# A nanobody against 7,8-dihydroneopterin aldolase

Our starting design is a 124-residue nanobody, set against a pair of helices and a connecting loop on 7,8-dihydroneopterin aldolase from Chloroflexota. Every structure and change in binding here comes from computation, and none has been measured.

The target: MNKYDQIFIEDLKCYAKIGIFDWERETKQPLIINITLDIKKFDYISDDINDTVNYKSLSHKINELIEDSEYQLIETLGVEIAKLCLKEKKVINASIKIDKPGALKLSKNVGVIISRSKNEN

The starting nanobody: QVQLVESGGGLVQAGGSLRLSCAASRRTSDIKGMAWFRQAPGKEREFVAKIHLKLGLTTYGDSVKGRFTISRDKGKNTVYLQMDSLKPEDTAVYYCAAAKSISPVRYVSSYVYWGQGTQVTVSS

Backbone model:
């Protein structure tokens, strides 16, 4: 039996200035972000947004982070997104998958999966 | 034009604490991040900490992680650096800096506004 319930955000499409080359720093590139959040099990009897994670608010914060930043590595972006997720009171673990579609000629996709837990820092 | 003003520096014994403050002369929404750097005599300017002003995300230099805490006043362009467990090697002029975008690297060139600095001296 799973110890946690999960909230997910699937295929969040963002446009980011990311990479080390001059053209990467001047032109936004598509990224696809998949997020899975482990949250503590709860009964939700009160039907109250404060008992869970507001995923609409969280996805807006993620987009704001991307718009405000120019990371070189998708690994760095993934770590920062995980930090955002873990600031949510209910989140115990966060798994962030970032895809950079079309980045490799001989591959369908390339990306990173960053997993972080509350209290690992 | 934005001016950054640091305060809170001084002399403190090793193991002690200090809190630095930095305020912008005017509020502006185009500042996305603020940071602290330090420079000891004869050394290059070293990154200490940065914070995303709206989202509160923080990053620390390796030499200060676990001992220093950067924070901000929500809705203002004001940041603080709480420095605990101070060591003689923390002795430096501490500079506040502000950026229009959050850079992944800790380059001084990413910061467009700088304060004049405040001296922190940690005696053994």
């Amino acid at each position: 039996m799973n110890k946690y319930d999960q909230i997910f955000i699937e295929d969040l499409k963002c446009y980011a200035k990311i990479g080390i080359f001059d053209w990467e720093r001047e032109t936004k590139q598509p990224l696809i972000i998949n997020i899975t959040l482990d949250i503590k099990k709860f009964d939700y009897i009160s039907d109250d947004i404060n008992d869970t994670v507001n995923y609409k608010s969280l996805s807006h914060k993620i987009n704001e982070l991307i718009e405000d930043s120019e990371y070189q590595l998708i690994e760095t972006l993934g770590v920062e997104i995980a930090k955002l997720c873990l600031k949510e009171k209910k989140v115990i673990n966060a798994s962030i998958k970032i895809d950079k579609p079309g980045a490799l000629k001989l591959s369908k996709n390339v990306g990173v999966i960053i997993s972080r837990s509350k209290n690992e820092n | 034009q934005v001016q950054l003003v640091e305060s809170g520096g001084g002399l403190v014994q090793a193991g002690g604490s200090l809190r630095l403050s930095c305020a912008a002369s005017r509020r502006t929404s185009d500042i996305k991040g603020m940071a602290w750097f330090r420079q000891a005599p004869g050394k290059e300017r070293e990154f200490v900490a940065k914070i995303h002003l709206k989202l509160g995300l923080t990053t620390y230099g390796d030499s200060v992680k676990g001992r220093f805490t950067i924070s901000r006043d929500k809705g203002k362009n004001t940041v603080y650096l709480q420095m605990d467990s101070l060591k003689p090697e923390d002795t430096a002029v501490y500079y506040c800096a502000a950026a229009k975008s959050i850079s992944p690297v800790r380059y001084v060139s990413s910061y467009v506004y700088w304060g004049q600095g405040t001296q922190v001296t940690v005696s053994s």

Numbering runs sequentially along each chain, with no antibody scheme. The nanobody's CDR2 lies across the helices: Leu55 and Leu57 cover the target's Leu65 and Leu84, Lys54 forms a salt bridge with its Glu64, and the Thr58 backbone hydrogen-bonds to its Lys83. The target's Asp68 is held by His52 of CDR2 and Lys32 of CDR1. In CDR3, Ile102 pairs backbone to backbone with the target's Asp68 and Glu70, while Pro104 rests on its Tyr71.

All mutations are in the nanobody, and each mutant is built on and compared with the best design so far, the incumbent.

## The helical face and the adjoining loop

By the model's reckoning, Leu57Phe/Ile102Lys is a far weaker binder than the incumbent. In CDR2, Leu57 fits against the target's Leu65, Lys83 and Leu84; in CDR3, Ile102 leans on its Ser69. The mutant cannot be placed reliably. A bulky ring or a new charge could disturb these sites, but we cannot separate the two.

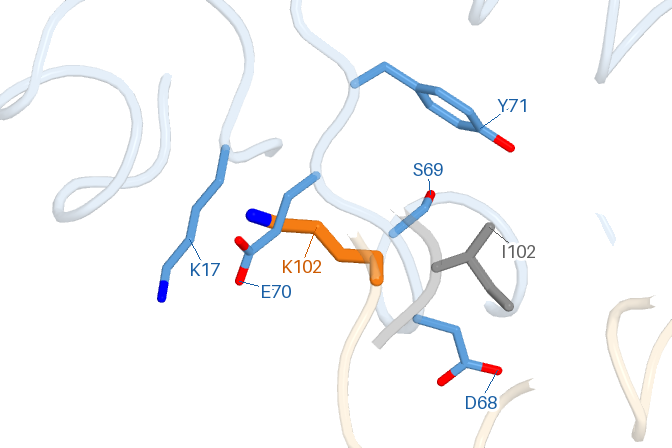
Ile102Lys, overlaid on the earlier pose near the target's Asp68 to Tyr71, with the old side chain gray, the new one orange and target residues blue. These views use one predicted model apiece and draw its polar contacts as dashes; the text goes by what most predictions agree on, which may be fewer bonds.

If we introduce Leu55Val/Pro104Asp, we expect binding to hold about steady. The shorter Val55 keeps the target's Lys61 and Leu84 but lets go of Leu65, and Asp104 gives up its Tyr71. Lys54 also loses its salt bridge. New CDR2 contacts may compensate, as His52, Gly56 and Leu57 reach the target's Leu65, Lys87 and Glu80 respectively. The incumbent stays.

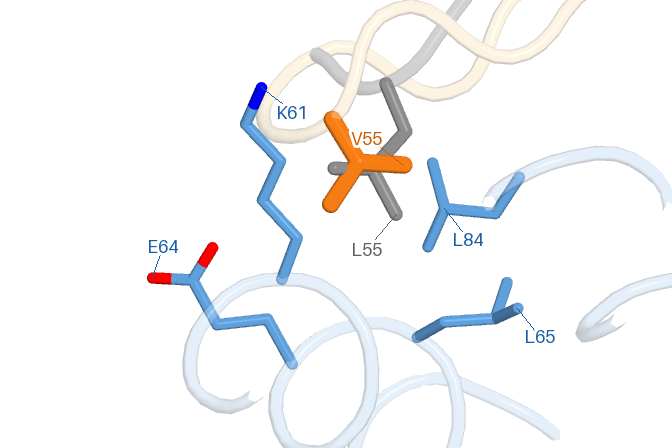
Leu55Val beside the target's Lys61, Glu64, Leu65 and Leu84.

The nanobody with Leu57Ala/Ser101Ala/Tyr107Arg is predicted to bind far less avidly than the incumbent. No dependable complex emerges. Ser101 and Tyr107, in CDR3, only graze the target's loop region, whereas alanine at 57 removes most of a side chain that covers the target's leucines. That is a plausible cause, though untested alone.

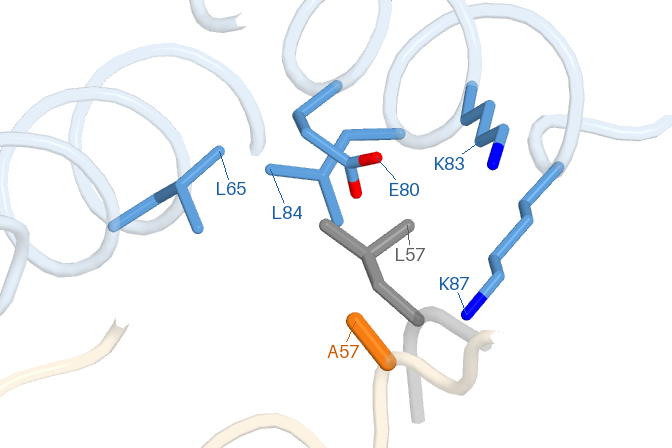
Leu57Ala facing the target's Leu65, Glu80, Lys83, Leu84 and Lys87.

In the model, Ser101Ala by itself binds about as well as the incumbent. Where serine brushes the target's Asp68 and Glu70, alanine packs against Glu70, but Pro104 slips off the target's Tyr71. We keep the starting design, and infer that the previous collapse needed at least one of the other mutations.

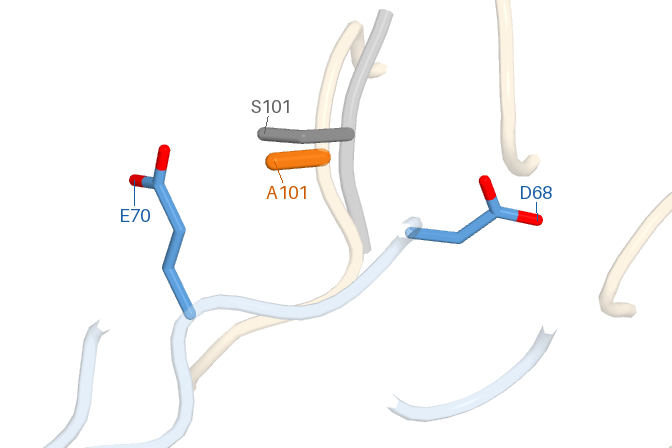
Ser101Ala next to the target's Asp68 and Glu70.

Introduce Leu55Arg, and the prediction is much looser binding. Leu55 lies against the target's Lys61, Leu65 and Leu84, and with arginine the model finds no convincing arrangement. Presumably a long, charged side chain is ill suited to a greasy patch bordered by lysine, where the nonpolar valine was tolerated.

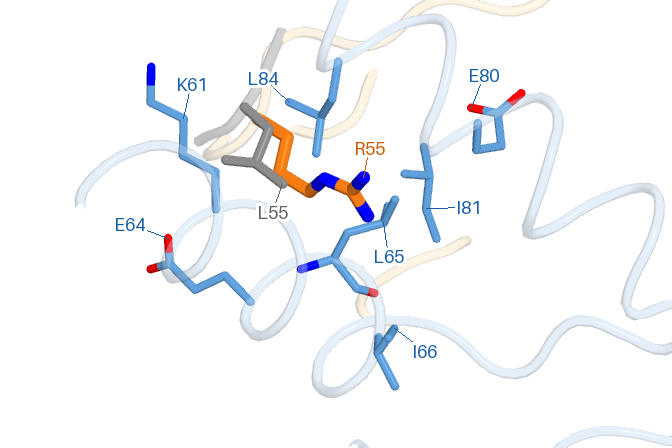
Leu55Arg, overlaid on the earlier pose, with target residues including Lys61, Leu65 and Leu84.

With Lys54Arg/Leu57Val/Ile102Leu, the nanobody is expected to bind more avidly than the incumbent. Arg54 preserves the salt bridge to the target's Glu64. Val57 keeps its Lys83 and Leu84 while releasing Leu65, and Leu102 keeps the backbone pairing while leaving Ser69. New hydrogen bonds run from the nanobody's Lys50 to Tyr71 and from its Thr59 to Lys83. These conservative swaps may let the interface settle better, though none can claim the credit alone. All three carry forward.

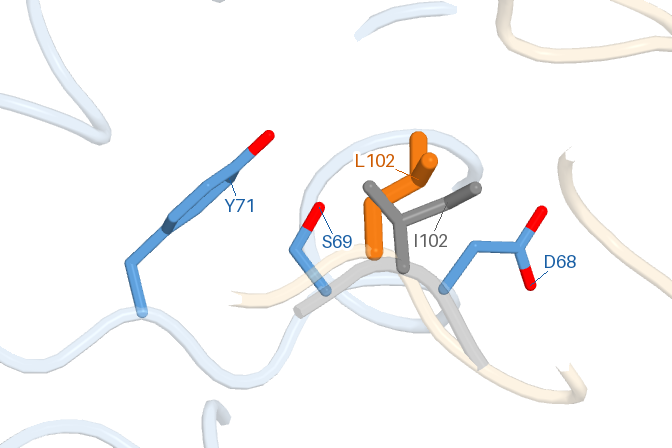
Ile102Leu beside the target's Asp68, Ser69 and Tyr71.

## The acidic loop and the rim

The model makes Ser101Leu/Leu102Lys/Tyr107Asp a much weaker binder than our new incumbent. In that incumbent, Ser101 hydrogen-bonds to the target's Glu70, Tyr107 does so to its Gln72, and Leu102 supplies the backbone pairing. The mutant has no trustworthy pose. Leucine cannot replace serine's hydroxyl, aspartate brings negative charge toward an acidic loop, and lysine puts a charge at 102 again; any could contribute.

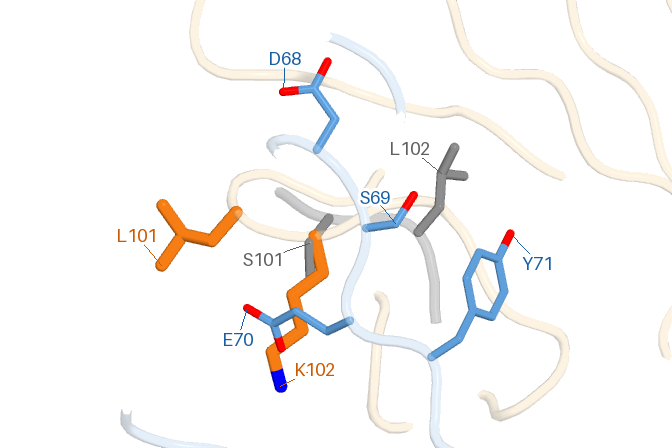
Leu102Lys and Ser101Leu, overlaid on the earlier pose along the target's Asp68 to Tyr71.

If we make Thr59Tyr, the computed binding loosens. This CDR2 threonine hydrogen-bonds to the target's Lys83, while tyrosine only skims Glu80 and Lys83. Both side chains carry a hydroxyl, but tyrosine probably holds it too far out to make the same bond. Threonine stays.

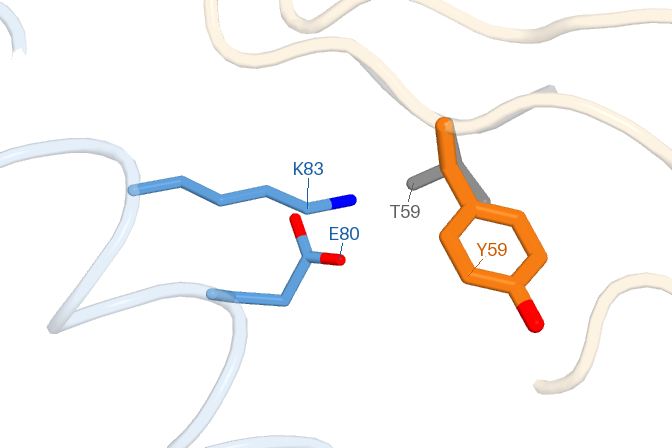
Thr59Tyr near the target's Glu80 and Lys83.

The Ser110Arg mutant should, on prediction, bind more avidly than the incumbent. This CDR3 serine has no lasting contact with the target, but arginine reaches Glu70 and forms a salt bridge. It also comes close to the target's Arg25, a like charge, yet the attraction apparently outweighs the repulsion. Here a single mutation accounts for the gain, and we carry it forward.

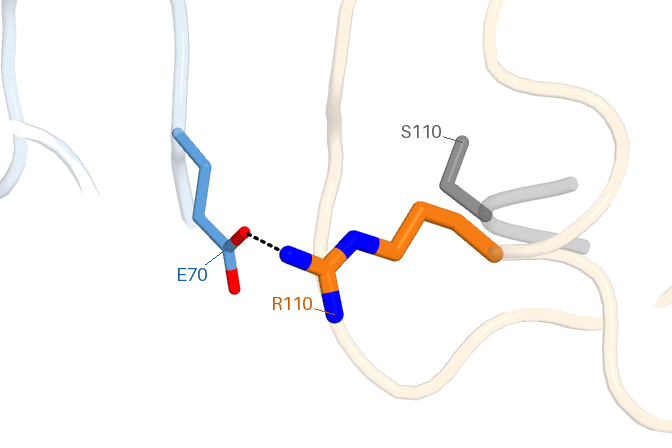
Ser110Arg with the target's Glu70.

## Polar contacts along the helices and loop

By the model's estimate, Arg54Tyr/Thr58Trp is a far poorer binder than the incumbent. Its position on the target is left unresolved. In CDR2, tyrosine cannot reproduce Arg54's salt bridge to the target's Glu64. Thr58 bonds to the target's Lys83 through its backbone, which tryptophan retains, but so large a ring might displace it.

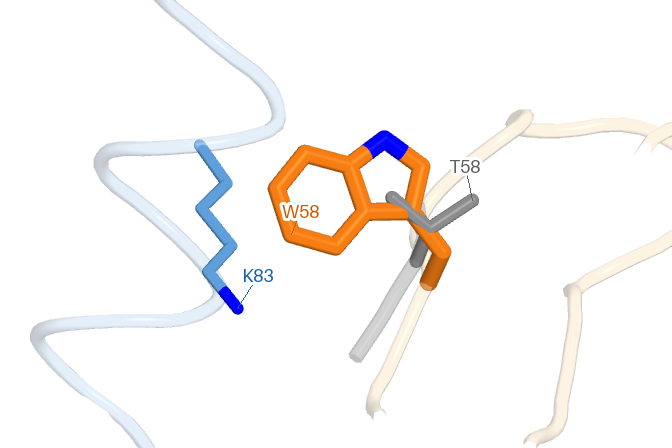
Thr58Trp beside the target's Lys83.

When we introduce His52Asn/Arg106His, predicted binding falls sharply. His52 in CDR2 hydrogen-bonds to the target's Asp68, and Arg106 in CDR3 to its Gln72; the mutant yields no credible complex. Both replacements can form hydrogen bonds, so reach and geometry may be what is missing, at either site or both.

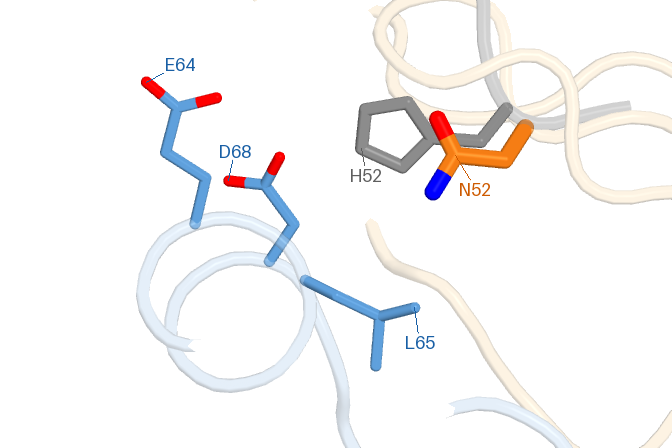
His52Asn near the target's Glu64, Leu65 and Asp68.

## CDR3 packing and the leucine patch

The nanobody carrying Ser101Ala/Ser103Val is expected to bind more avidly than the incumbent. Ala101 gives up a hydrogen bond to the target's Glu70 but still packs against it. Val103, like serine, scarcely meets the target's Glu70 and Tyr71. Between them, however, Leu102 now packs against its Ser69 and Tyr71, suggesting a better-seated CDR3. Ser101Ala was neutral earlier, but in a different background, so we cannot credit valine alone. Both mutations enter the incumbent.

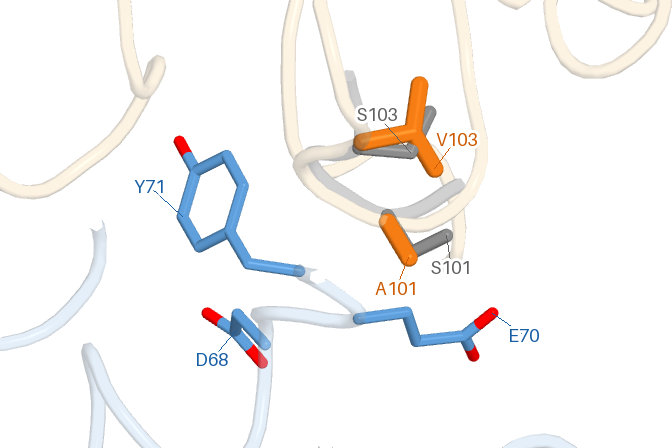
Ser101Ala and Ser103Val alongside the target's Asp68, Glu70 and Tyr71.

As modelled, Leu55Arg in this background is a far weaker binder than the incumbent. Leu55 now contacts the target's Glu64 as well as Lys61, Leu65 and Leu84, and arginine again leaves the placement uncertain. Even a nearby glutamate seems unable to pay for putting a charge on this patch.

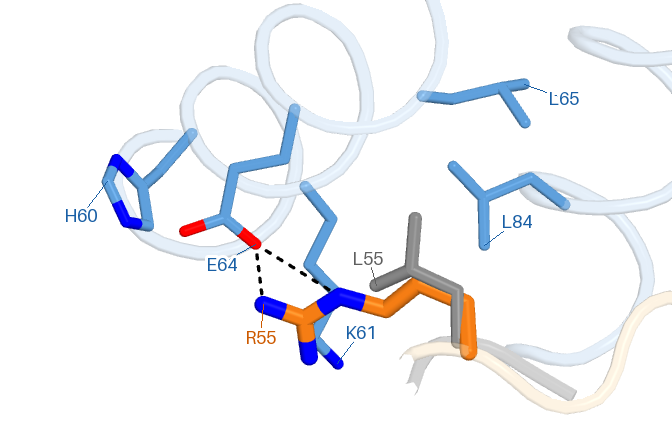
Leu55Arg among the target's His60, Lys61, Glu64, Leu65 and Leu84.

If we introduce Leu53Pro/Val103Gly, the model gives us looser binding. Position 53 in CDR2 stays clear of the target, and position 103 remains marginal. The changes show up next door: Leu55 loses the target's Leu84 and Leu102 loses its Ser69, although Pro104 gains Gln72. Proline restricts a backbone and glycine frees it, so either may reshape its loop. We keep the incumbent.

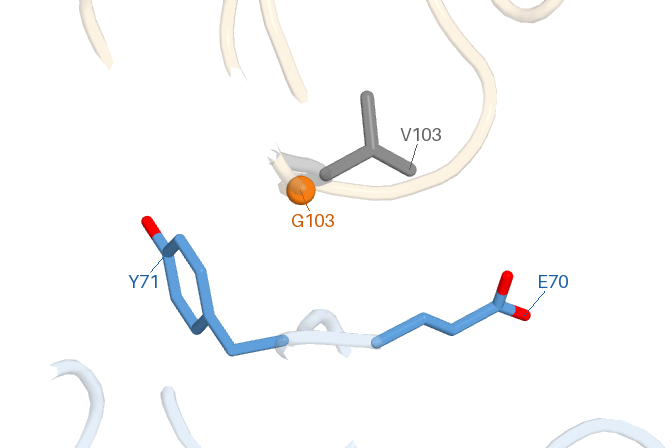
Val103Gly near the target's Glu70 and Tyr71.

The binder with Ala101Asn is predicted to hold the target less avidly than the incumbent. Asparagine keeps the packing on the target's Glu70, adds a hydrogen bond to it and presses against Asp68. Meanwhile the nanobody's Lys32 loses its salt bridge to Asp68. The larger side chain seems to gain its contacts at the expense of a more valuable one, so alanine stays.

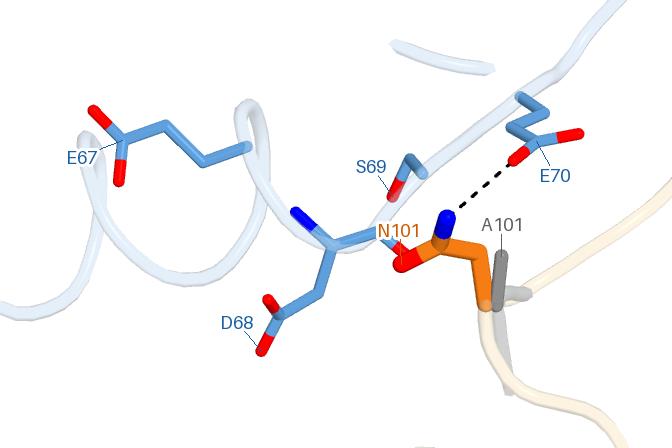
Ala101Asn beside the target's Glu67, Asp68, Ser69 and Glu70.

The calculation has Gly56Ala/Leu102Arg/Val103Ile binding much more weakly than the incumbent. No reliable pose is found. Gly56 in CDR2 and Val103 in CDR3 hardly touch the target, though enlarging them could strain their loops. Arginine replaces a leucine that packs on the target's Ser69 and Tyr71. Every mutant with a positive charge at 102 has fared this way, but always with other mutations present.

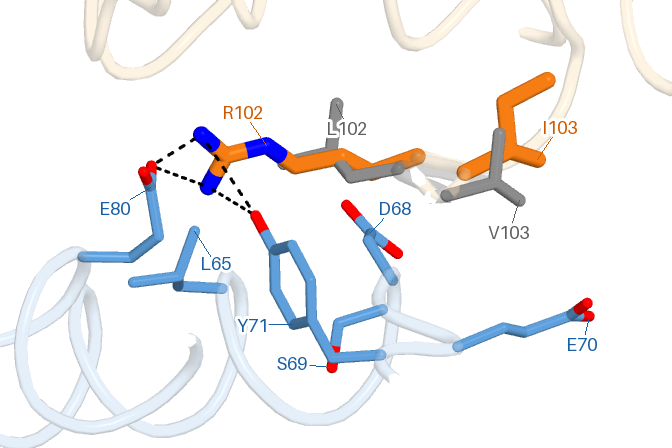
Leu102Arg and Val103Ile, overlaid on the earlier pose, with target residues including Asp68 to Tyr71.

With Leu102Ile/Val103Ser, we can expect looser binding in the model. Both positions return to their starting residues. Ile102 keeps the backbone pairing and the target's Tyr71 but loses its Ser69, while Ser103 stays at the margin. A new hydrogen bond from Tyr107 to the target's Arg25 evidently falls short of compensating. Leucine and valine appear to seat this loop better as a pair, and they remain.

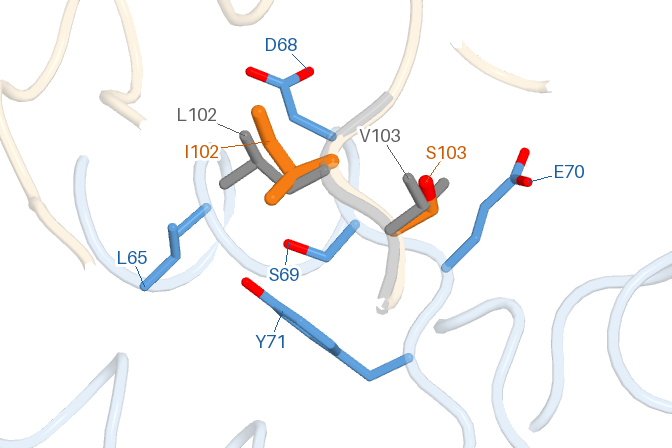
Leu102Ile and Val103Ser near the target's Leu65 and Asp68 to Tyr71.

## What this surface asks of a binder

The best design overall carries Lys54Arg/Leu57Val/Ser101Ala/Ile102Leu/Ser103Val/Ser110Arg. It is predicted to bind far better than the start, and the model is confident of its interface.

Its sequence: QVQLVESGGGLVQAGGSLRLSCAASRRTSDIKGMAWFRQAPGKEREFVAKIHLRLGVTTYGDSVKGRFTISRDKGKNTVYLQMDSLKPEDTAVYYCAAAKALVPVRYVSRYVYWGQGTQVTVSS

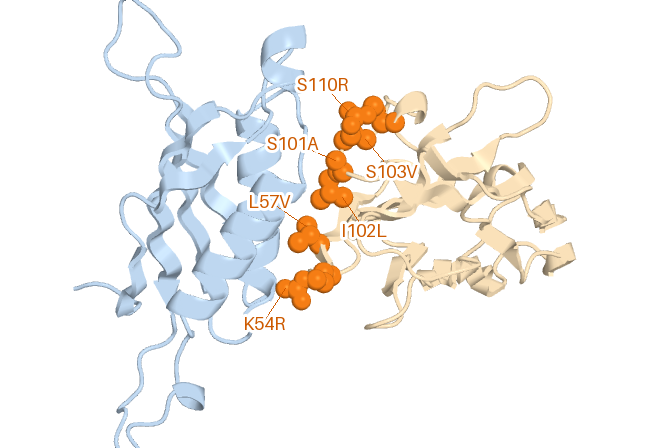
The whole final complex, with the target pale blue, the nanobody pale orange and side chains that differ from the start as orange spheres.

On the helices, the predictions favor medium-sized aliphatic side chains at nanobody positions 55 and 57, covering the patch around the target's Leu65 and Leu84. Around that patch they favor well-placed polar partners: Arg54 for the target's Glu64, Lys32 and His52 for its Asp68, and the Thr58 backbone and Thr59 for its Lys83.

Along the target's loop, they favor backbone pairing from position 102, with a leucine that packs on Ser69 and Tyr71, flanked by a small residue at 101 and valine at 103. The nanobody's Lys50 and Pro104 also engage Tyr71, its Tyr107 meets Gln72, and its Arg110 reaches Glu70 from the rim.

The clearest things to avoid, on these predictions, are arginine at 55, tyrosine at 59 and asparagine at 101. Positive charge at 102, and alanine or phenylalanine at 57, are suspect only from combined mutations. So although this surface offers several acidic groups, the model favors positive charge where it can reach them from the edge, with the hydrophobic contacts left intact.